Nanobody mutations against the chromosome partitioning protein ParA

The surface of ParA that this nanobody covers is made up of several loops, two short stretches of strand and the end of the C-terminal helix. It mixes hydrophobic side chains with acidic ones and exposed backbone.

Target sequence: MSIRSFTQMCIYVFTYLCFSYILALPTTTRKEIEMAHFITIANTKGGVGKTTSTMLISQELVKRGKKVEVRDTDPSGGATKWKILAKESGTPLPFPVRSANIAEVGEDPDDPDTWVIIDTPPLQAEIIQAAIDAADLVIITTQPGRLDLQRTIDTAKAVGKPLTILATHVIARSRSWQQLQEELTKAGLSQMKAYIPSREAIKNATGTSDLPHGTRYDEVVQEILDAFSE

Starting nanobody: QVQLVESGGGLVQAGGSLRLSCAASGFTFSKYTMAWFRRAPGKEREFVAAISDYLGNTFYTDSVKGRFTISRDHAKNTVSLQMNSLRPEDTAVYYCAAGTARSWTPENFFYWGQGTRVTVSA

Backbone model:
Amino acid sequence: MSIRSFTQMCIYVFTYLCFSYILALPTTTRKEIEMAHFITIANTKGGVGKTTSTMLISQELVKRGKKVEVRDTDPSGGATKWKILAKESGTPLPFPVRSANIAEVGEDPDDPDTWVIIDTPPLQAEIIQAAIDAADLVIITTQPGRLDLQRTIDTAKAVGKPLTILATHVIARSRSWQQLQEELTKAGLSQMKAYIPSREAIKNATGTSDLPHGTRYDEVVQEILDAFSE
Amino acid sequence: QVQLVESGGGLVQAGGSLRLSCAASGFTFSKYTMAWFRRAPGKEREFVAAISDYLGNTFYTDSVKGRFTISRDHAKNTVSLQMNSLRPEDTAVYYCAAGTARSWTPENFFYWGQGTRVTVSA
């Protein structure tokens, strides 16, 4: 213990000694546990912005000073391919991307202060379930106007974990966007206030370490941080 | 000092109701998923209900769905379990716990109360 650390401890102990002499000594108190945050990005259908959301959420978290690790459980390796492309362009991602199987997807990170973001395949029930089982929060991406919305709602209700819906490819003021919001509210499912617009800049972010402005992933990450009281 | 203190247990006839309460102190209440577990005589602890701060989602074991309601009050740092339509099978010691939503098993819950006894007579 440095002289400054001891002096500061003595100041606090002395204050309590005026009222709690017996408890003035340093005690072994149980501190709050530092814990990793596990977020699974899922959907029941490809092309609804799952990997894009994984990678842009991860980049935005790093911008906010968080330590991030992405786990790619998709056999096609969409997040892994994105990592490779960014590195080949001379601007590698600011976080590791690792392939993970069923046994690996839920392993604790080496640093307990890590945000683990899990990208899932659209079809592969066992690995998707393992990723959900590992998660503190499941974010289900969905696009307005999809025919399978009711099946997606039913599947979401069966998840058994904290979850919320992130709408992607949104065209503001569209009838399909209004209908999606109404159906999610009617189903009693949590939905993020932020939505991801249909924008070319978001499409062009694939395979880069660019974090385009105006994508609204900053708002998504703010809601995530609020949900974890961070 | 982390503390979880349960109250509200007791003896009740089948079909009756009880409200359990859990007062939490000594930790950042809003960072944790709060849960109720129970231990029936001769059995292991089993999950009953949880409420997360991850958007306020609630979760229940199948045998209590529709009968039990979990709630939390961030201003008072309390978690409650309203138990309606009680059955003799609900007889157990009920424990308040704080942890994560990664699984509904005791291993993912780091802070535990001492428990409150609920007895449901036929």

All structures here are predicted, and every effect on binding is computed from them rather than measured. Residues are numbered sequentially along each chain, not by an antibody scheme. Each step mutates the template, meaning the best nanobody so far, and is compared with it.

At the start, the nanobody's CDR1 loop meets target E32, M35 and S229. CDR2 gathers around target P162, and CDR3 reaches target D108, D136 and K161 as well as I33 and M35.

The first step is L55→Y in CDR2, and the modelled interface improves greatly. Leucine rests against target T164 and S190, and tyrosine keeps both while extending to target L137. Elsewhere, binder K31 gains a salt bridge to target E32. The larger ring probably fills this partly hydrophobic, partly polar patch better. Y55 enters the template.

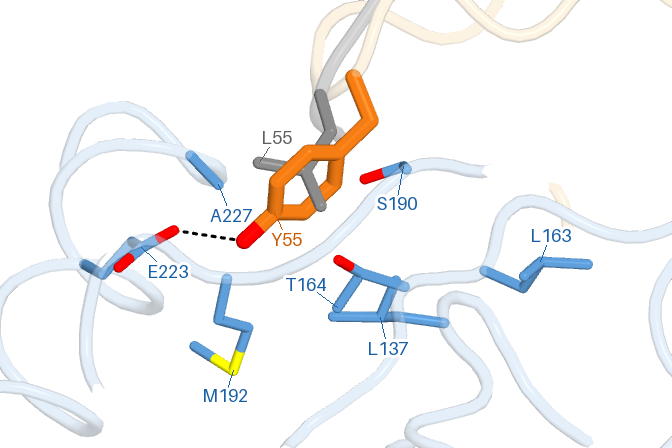
L55→Y near target L137, T164 and S190, with the old side chain gray, the new one orange and target residues blue. Only one of the repeated predictions is pictured each time, with dashes for its possible hydrogen bonds; the text goes by what most predictions agree on, which may be fewer bonds.

With Y55→N, the modelled interface deteriorates sharply. Tyrosine spans target L137, T164 and S190, whereas the asparagine variant cannot be placed reliably on ParA. A short polar side chain is presumably unable to cover that surface. The template keeps Y55.

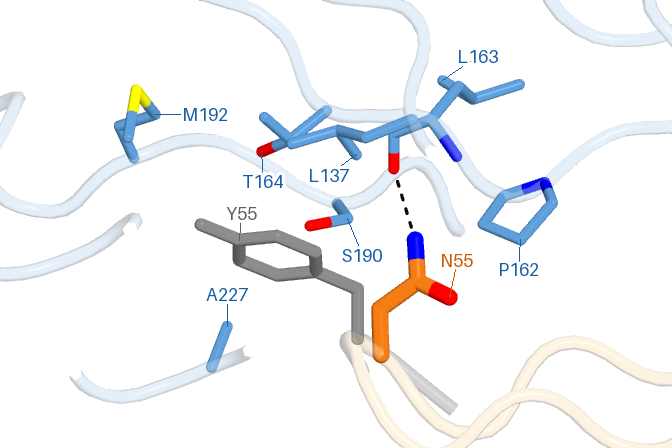
Y55→N beside target L137, T164 and S190.

S103→D in CDR3 causes a large deterioration of the modelled interface and is dropped. Serine only grazes target K161, and the variant has no dependable binding position. An acid near a lysine might look attractive, and the contacts do not explain the loss.

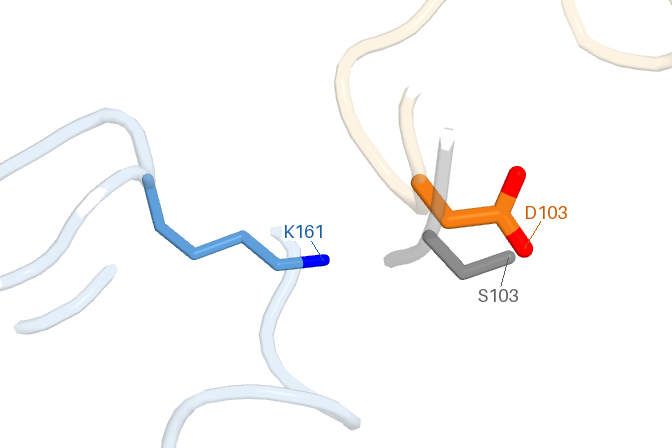
S103→D next to target K161.

After R102→Y in CDR3, the modelled interface deteriorates severely. Arginine forms a salt bridge with target D108, hydrogen-bonds to the backbone of target G106 and A134, and lies against target F38 and D136. The variant yields no trustworthy complex, probably because tyrosine lacks both the charge and the spread of hydrogen-bond donors. R102 stays.

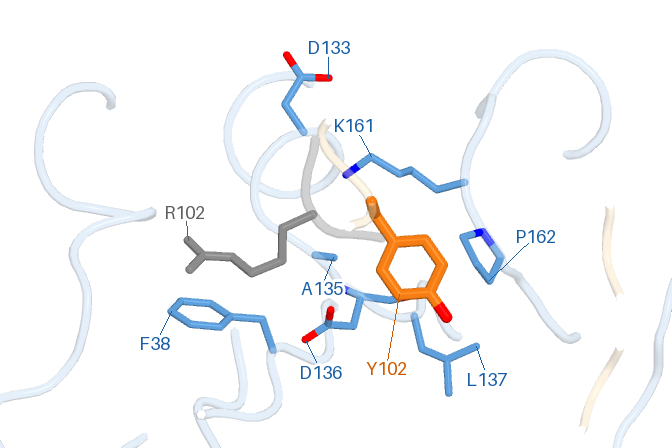
R102→Y overlaid on the template's pose, near target F38, D136 and K161.

Y55→Q makes the modelled interface much worse and is discarded. Glutamine hydrogen-bonds to target S190 but gives up the ring's packing against target L137 and T164. Binder T28 also loses its hydrogen bonds to target E32. The new polar contact seems a poor exchange for broad packing.

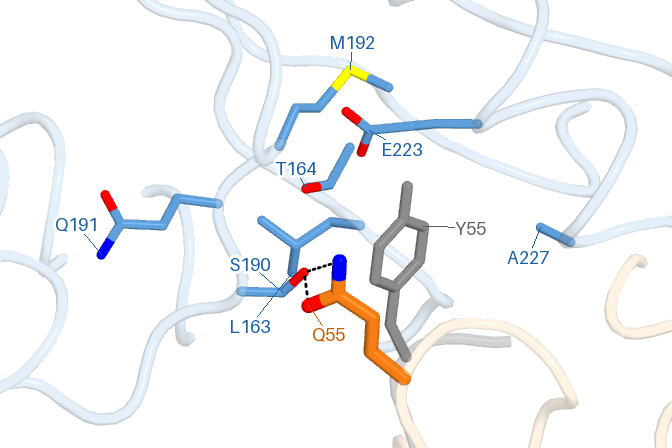
Y55→Q with target T164, S190 and E223.

The modelled interface deteriorates heavily with Y111→R, at the end of CDR3. Tyrosine leans on target I33 and hydrogen-bonds to its backbone, while the arginine variant finds no convincing placement. A flexible, charged side chain may substitute poorly for a ring beside isoleucine. Y111 is retained.

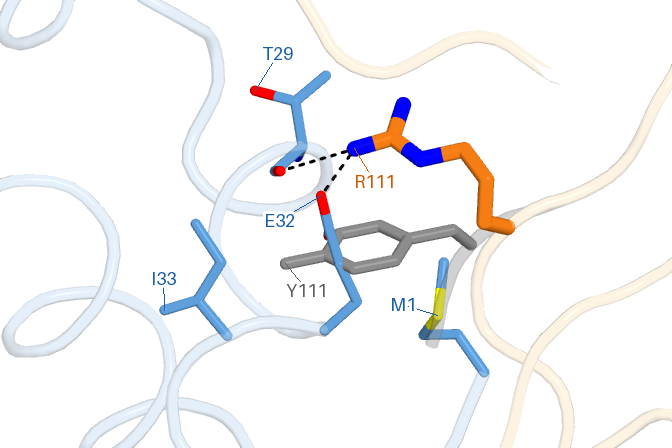
Y111→R near target E32 and I33.

N57→Q in CDR2 improves the modelled interface. Both amides touch target P162 and hydrogen-bond to the backbone of target L163. Other contacts shift: binder Y54 trades target P162 for T164, binder Y55 leaves target L137, and binder K31 loses its salt bridge. The extra length may let the loop settle differently, but the contacts give no clear reason for the gain. Q57 joins Y55 in the template.

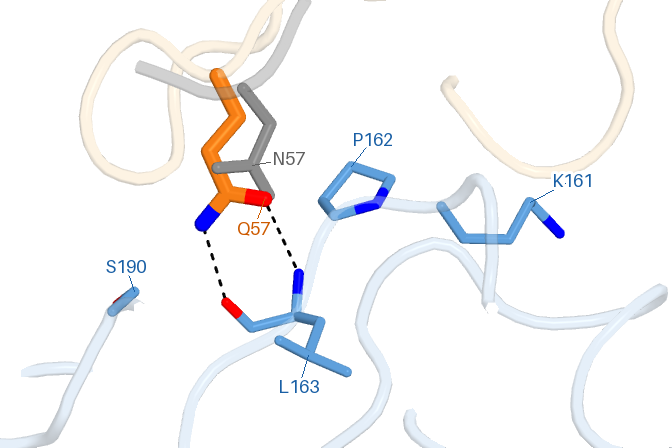
N57→Q alongside target P162 and L163.

Under R102→F + Y111→T, the modelled interface deteriorates steeply. The template's arginine network around target D108 and its tyrosine against target I33 are both replaced, and no reliable complex emerges. Either loss could be responsible, and neither mutation is kept.

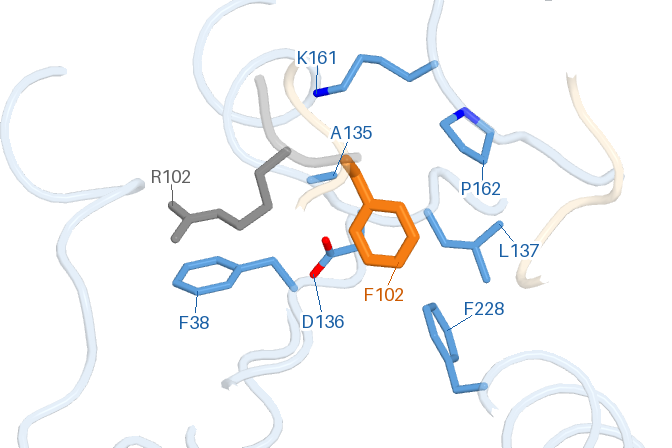
R102→F overlaid on the template's pose, near target F38, D136 and K161.

T28→K + R102→V leaves the modelled interface far worse, so the template stands. Binder T28, in CDR1, hydrogen-bonds to target E32, but the variant's position is too uncertain for its contacts to be read. Valine cannot reproduce arginine's reach or charge, which makes it the likelier cause, although this step does not separate the two.

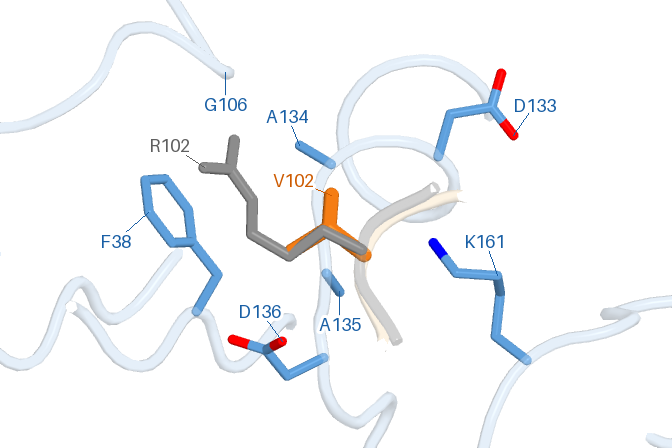
R102→V overlaid on the template's pose, near target G106, A134 and D136.

W104→L in CDR3 brings a large deterioration in the modelled interface and is set aside. Tryptophan makes only glancing contact with target G160, yet the leucine variant has no well-defined placement. Direct contacts do not account for this, though the ring might support the loop's shape.

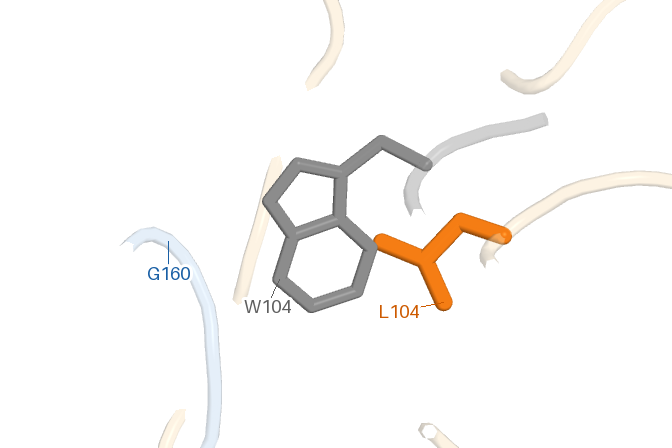
W104→L beside target G160.

With K31→R + S52→F, the modelled interface improves. In CDR1, lysine merely touches target S229, whereas arginine forms salt bridges with target E32 and E230 and lies against M35. In CDR2, phenylalanine keeps serine's contact with target P162 and adds A227 and F228. Binder Y54 shifts toward target E223 and D226, and binder Y55 regains target L137. Charge pairing and hydrophobic filling are both plausible causes, and the gain belongs to the pair. Both pass into the template.

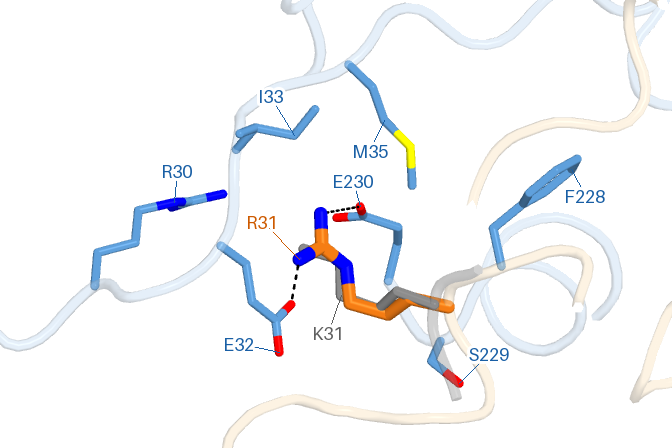
K31→R among target E32, M35, S229 and E230.

F52→Y + Y54→D makes the modelled interface deteriorate sharply. In the template, F52 sits against target P162, A227 and F228, and binder Y54 against target E223, D226 and A227. The variant cannot be positioned with confidence. Aspartate may be repelled by the two target acids, or the added hydroxyl may fit badly in the hydrophobic patch. Neither is adopted.

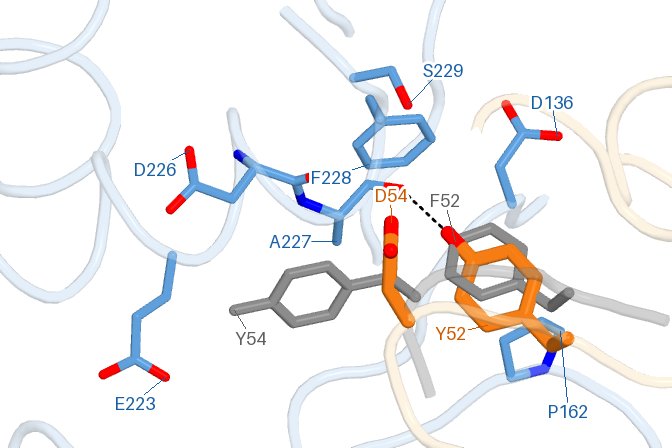
F52→Y + Y54→D near target P162, E223, D226 and F228.

Y55→W leaves the modelled interface essentially unchanged. Tryptophan preserves the packing against target L137, T164 and S190, along with the hydrogen bond that tyrosine now makes to target E223. It adds packing against target E223 and A227, while binder A101 loses a backbone hydrogen bond to target K161. Either large ring appears to serve, and the template keeps tyrosine.

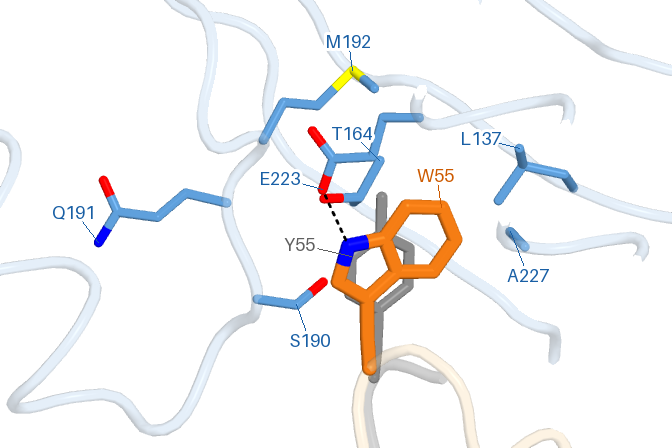
Y55→W with target L137, T164, E223 and A227.

The modelled interface deteriorates greatly after F52→I. Isoleucine still touches target P162 but no longer reaches A227 or F228, and binder Y54 comes away from target E223 and D226. Hydrophobicity alone seems insufficient without the ring's reach and flat shape. F52 remains.

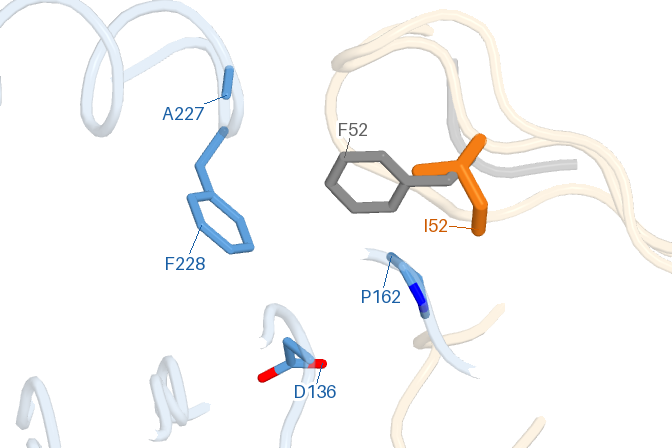
F52→I beside target P162, A227 and F228.

With T28→K alone, the modelled interface holds about level. The backbone hydrogen bond to target E32 survives, and lysine adds packing there and a hydrogen bond to the backbone of target S229. This tolerance points to R102→V as the cause of the earlier paired loss, although the template has changed since. T28 is kept.

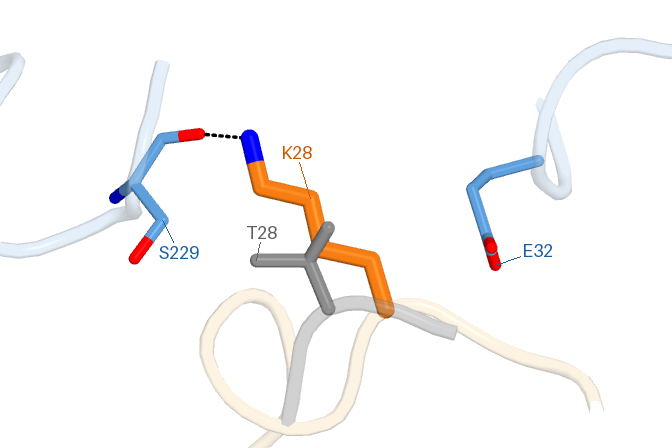
T28→K near target E32 and S229.

F110→Y in CDR3 makes no appreciable difference to the modelled interface. Both rings rest on target I33 and M35, and the hydroxyl gains no contact. The template retains F110.

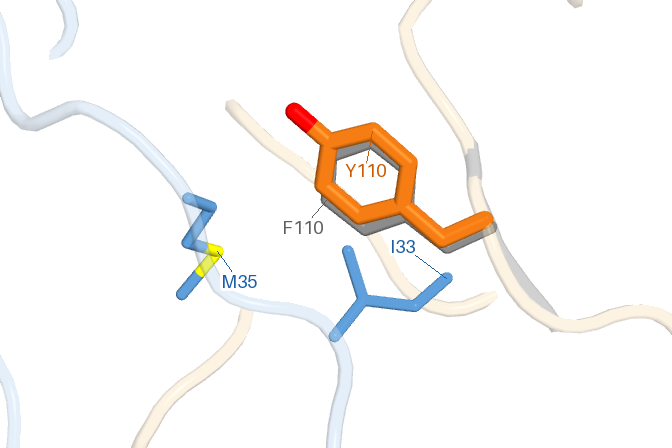
F110→Y next to target I33 and M35.

The best design overall carries K31→R + S52→F + L55→Y + N57→Q. Its modelled interface is far better than that of the starting nanobody and is predicted with confidence.

Final sequence: QVQLVESGGGLVQAGGSLRLSCAASGFTFSRYTMAWFRRAPGKEREFVAAIFDYYGQTFYTDSVKGRFTISRDHAKNTVSLQMNSLRPEDTAVYYCAAGTARSWTPENFFYWGQGTRVTVSA

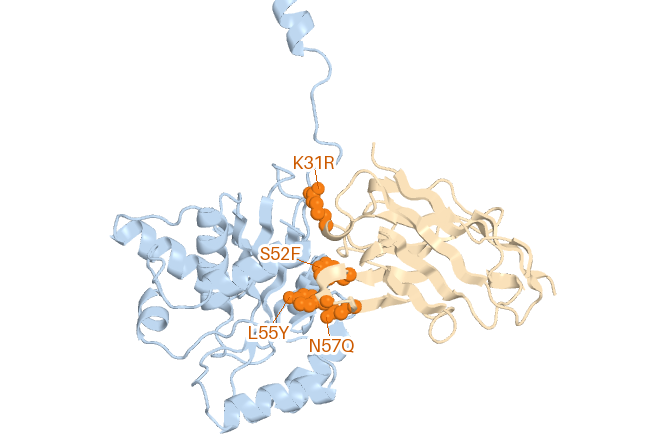
The final complex, with ParA pale blue, the nanobody pale orange and the side chains that differ from the start as orange spheres.

Against this face of ParA, the predictions favor an aromatic CDR2. That means phenylalanine at binder position 52 for target P162, A227 and F228, and tyrosine or tryptophan at 55 for target L137, T164 and S190. Nearby, glutamine is preferred to asparagine at binder position 57. In CDR3 they favor R102 for target D108 and the neighbouring backbone, Y111 against target I33, and either phenylalanine or tyrosine at binder position 110. Binder R31 suits the acidic target residues E32 and E230, though its benefit is seen only together with F52, and binder position 28 accepts threonine or lysine.

The binder changes that the predictions disfavor are amides at 55, isoleucine at 52, tyrosine at 52 combined with aspartate at 54, arginine at 111, and every tested replacement of R102. They also favor leaving S103 and W104 in place, even though these residues make little contact with the target.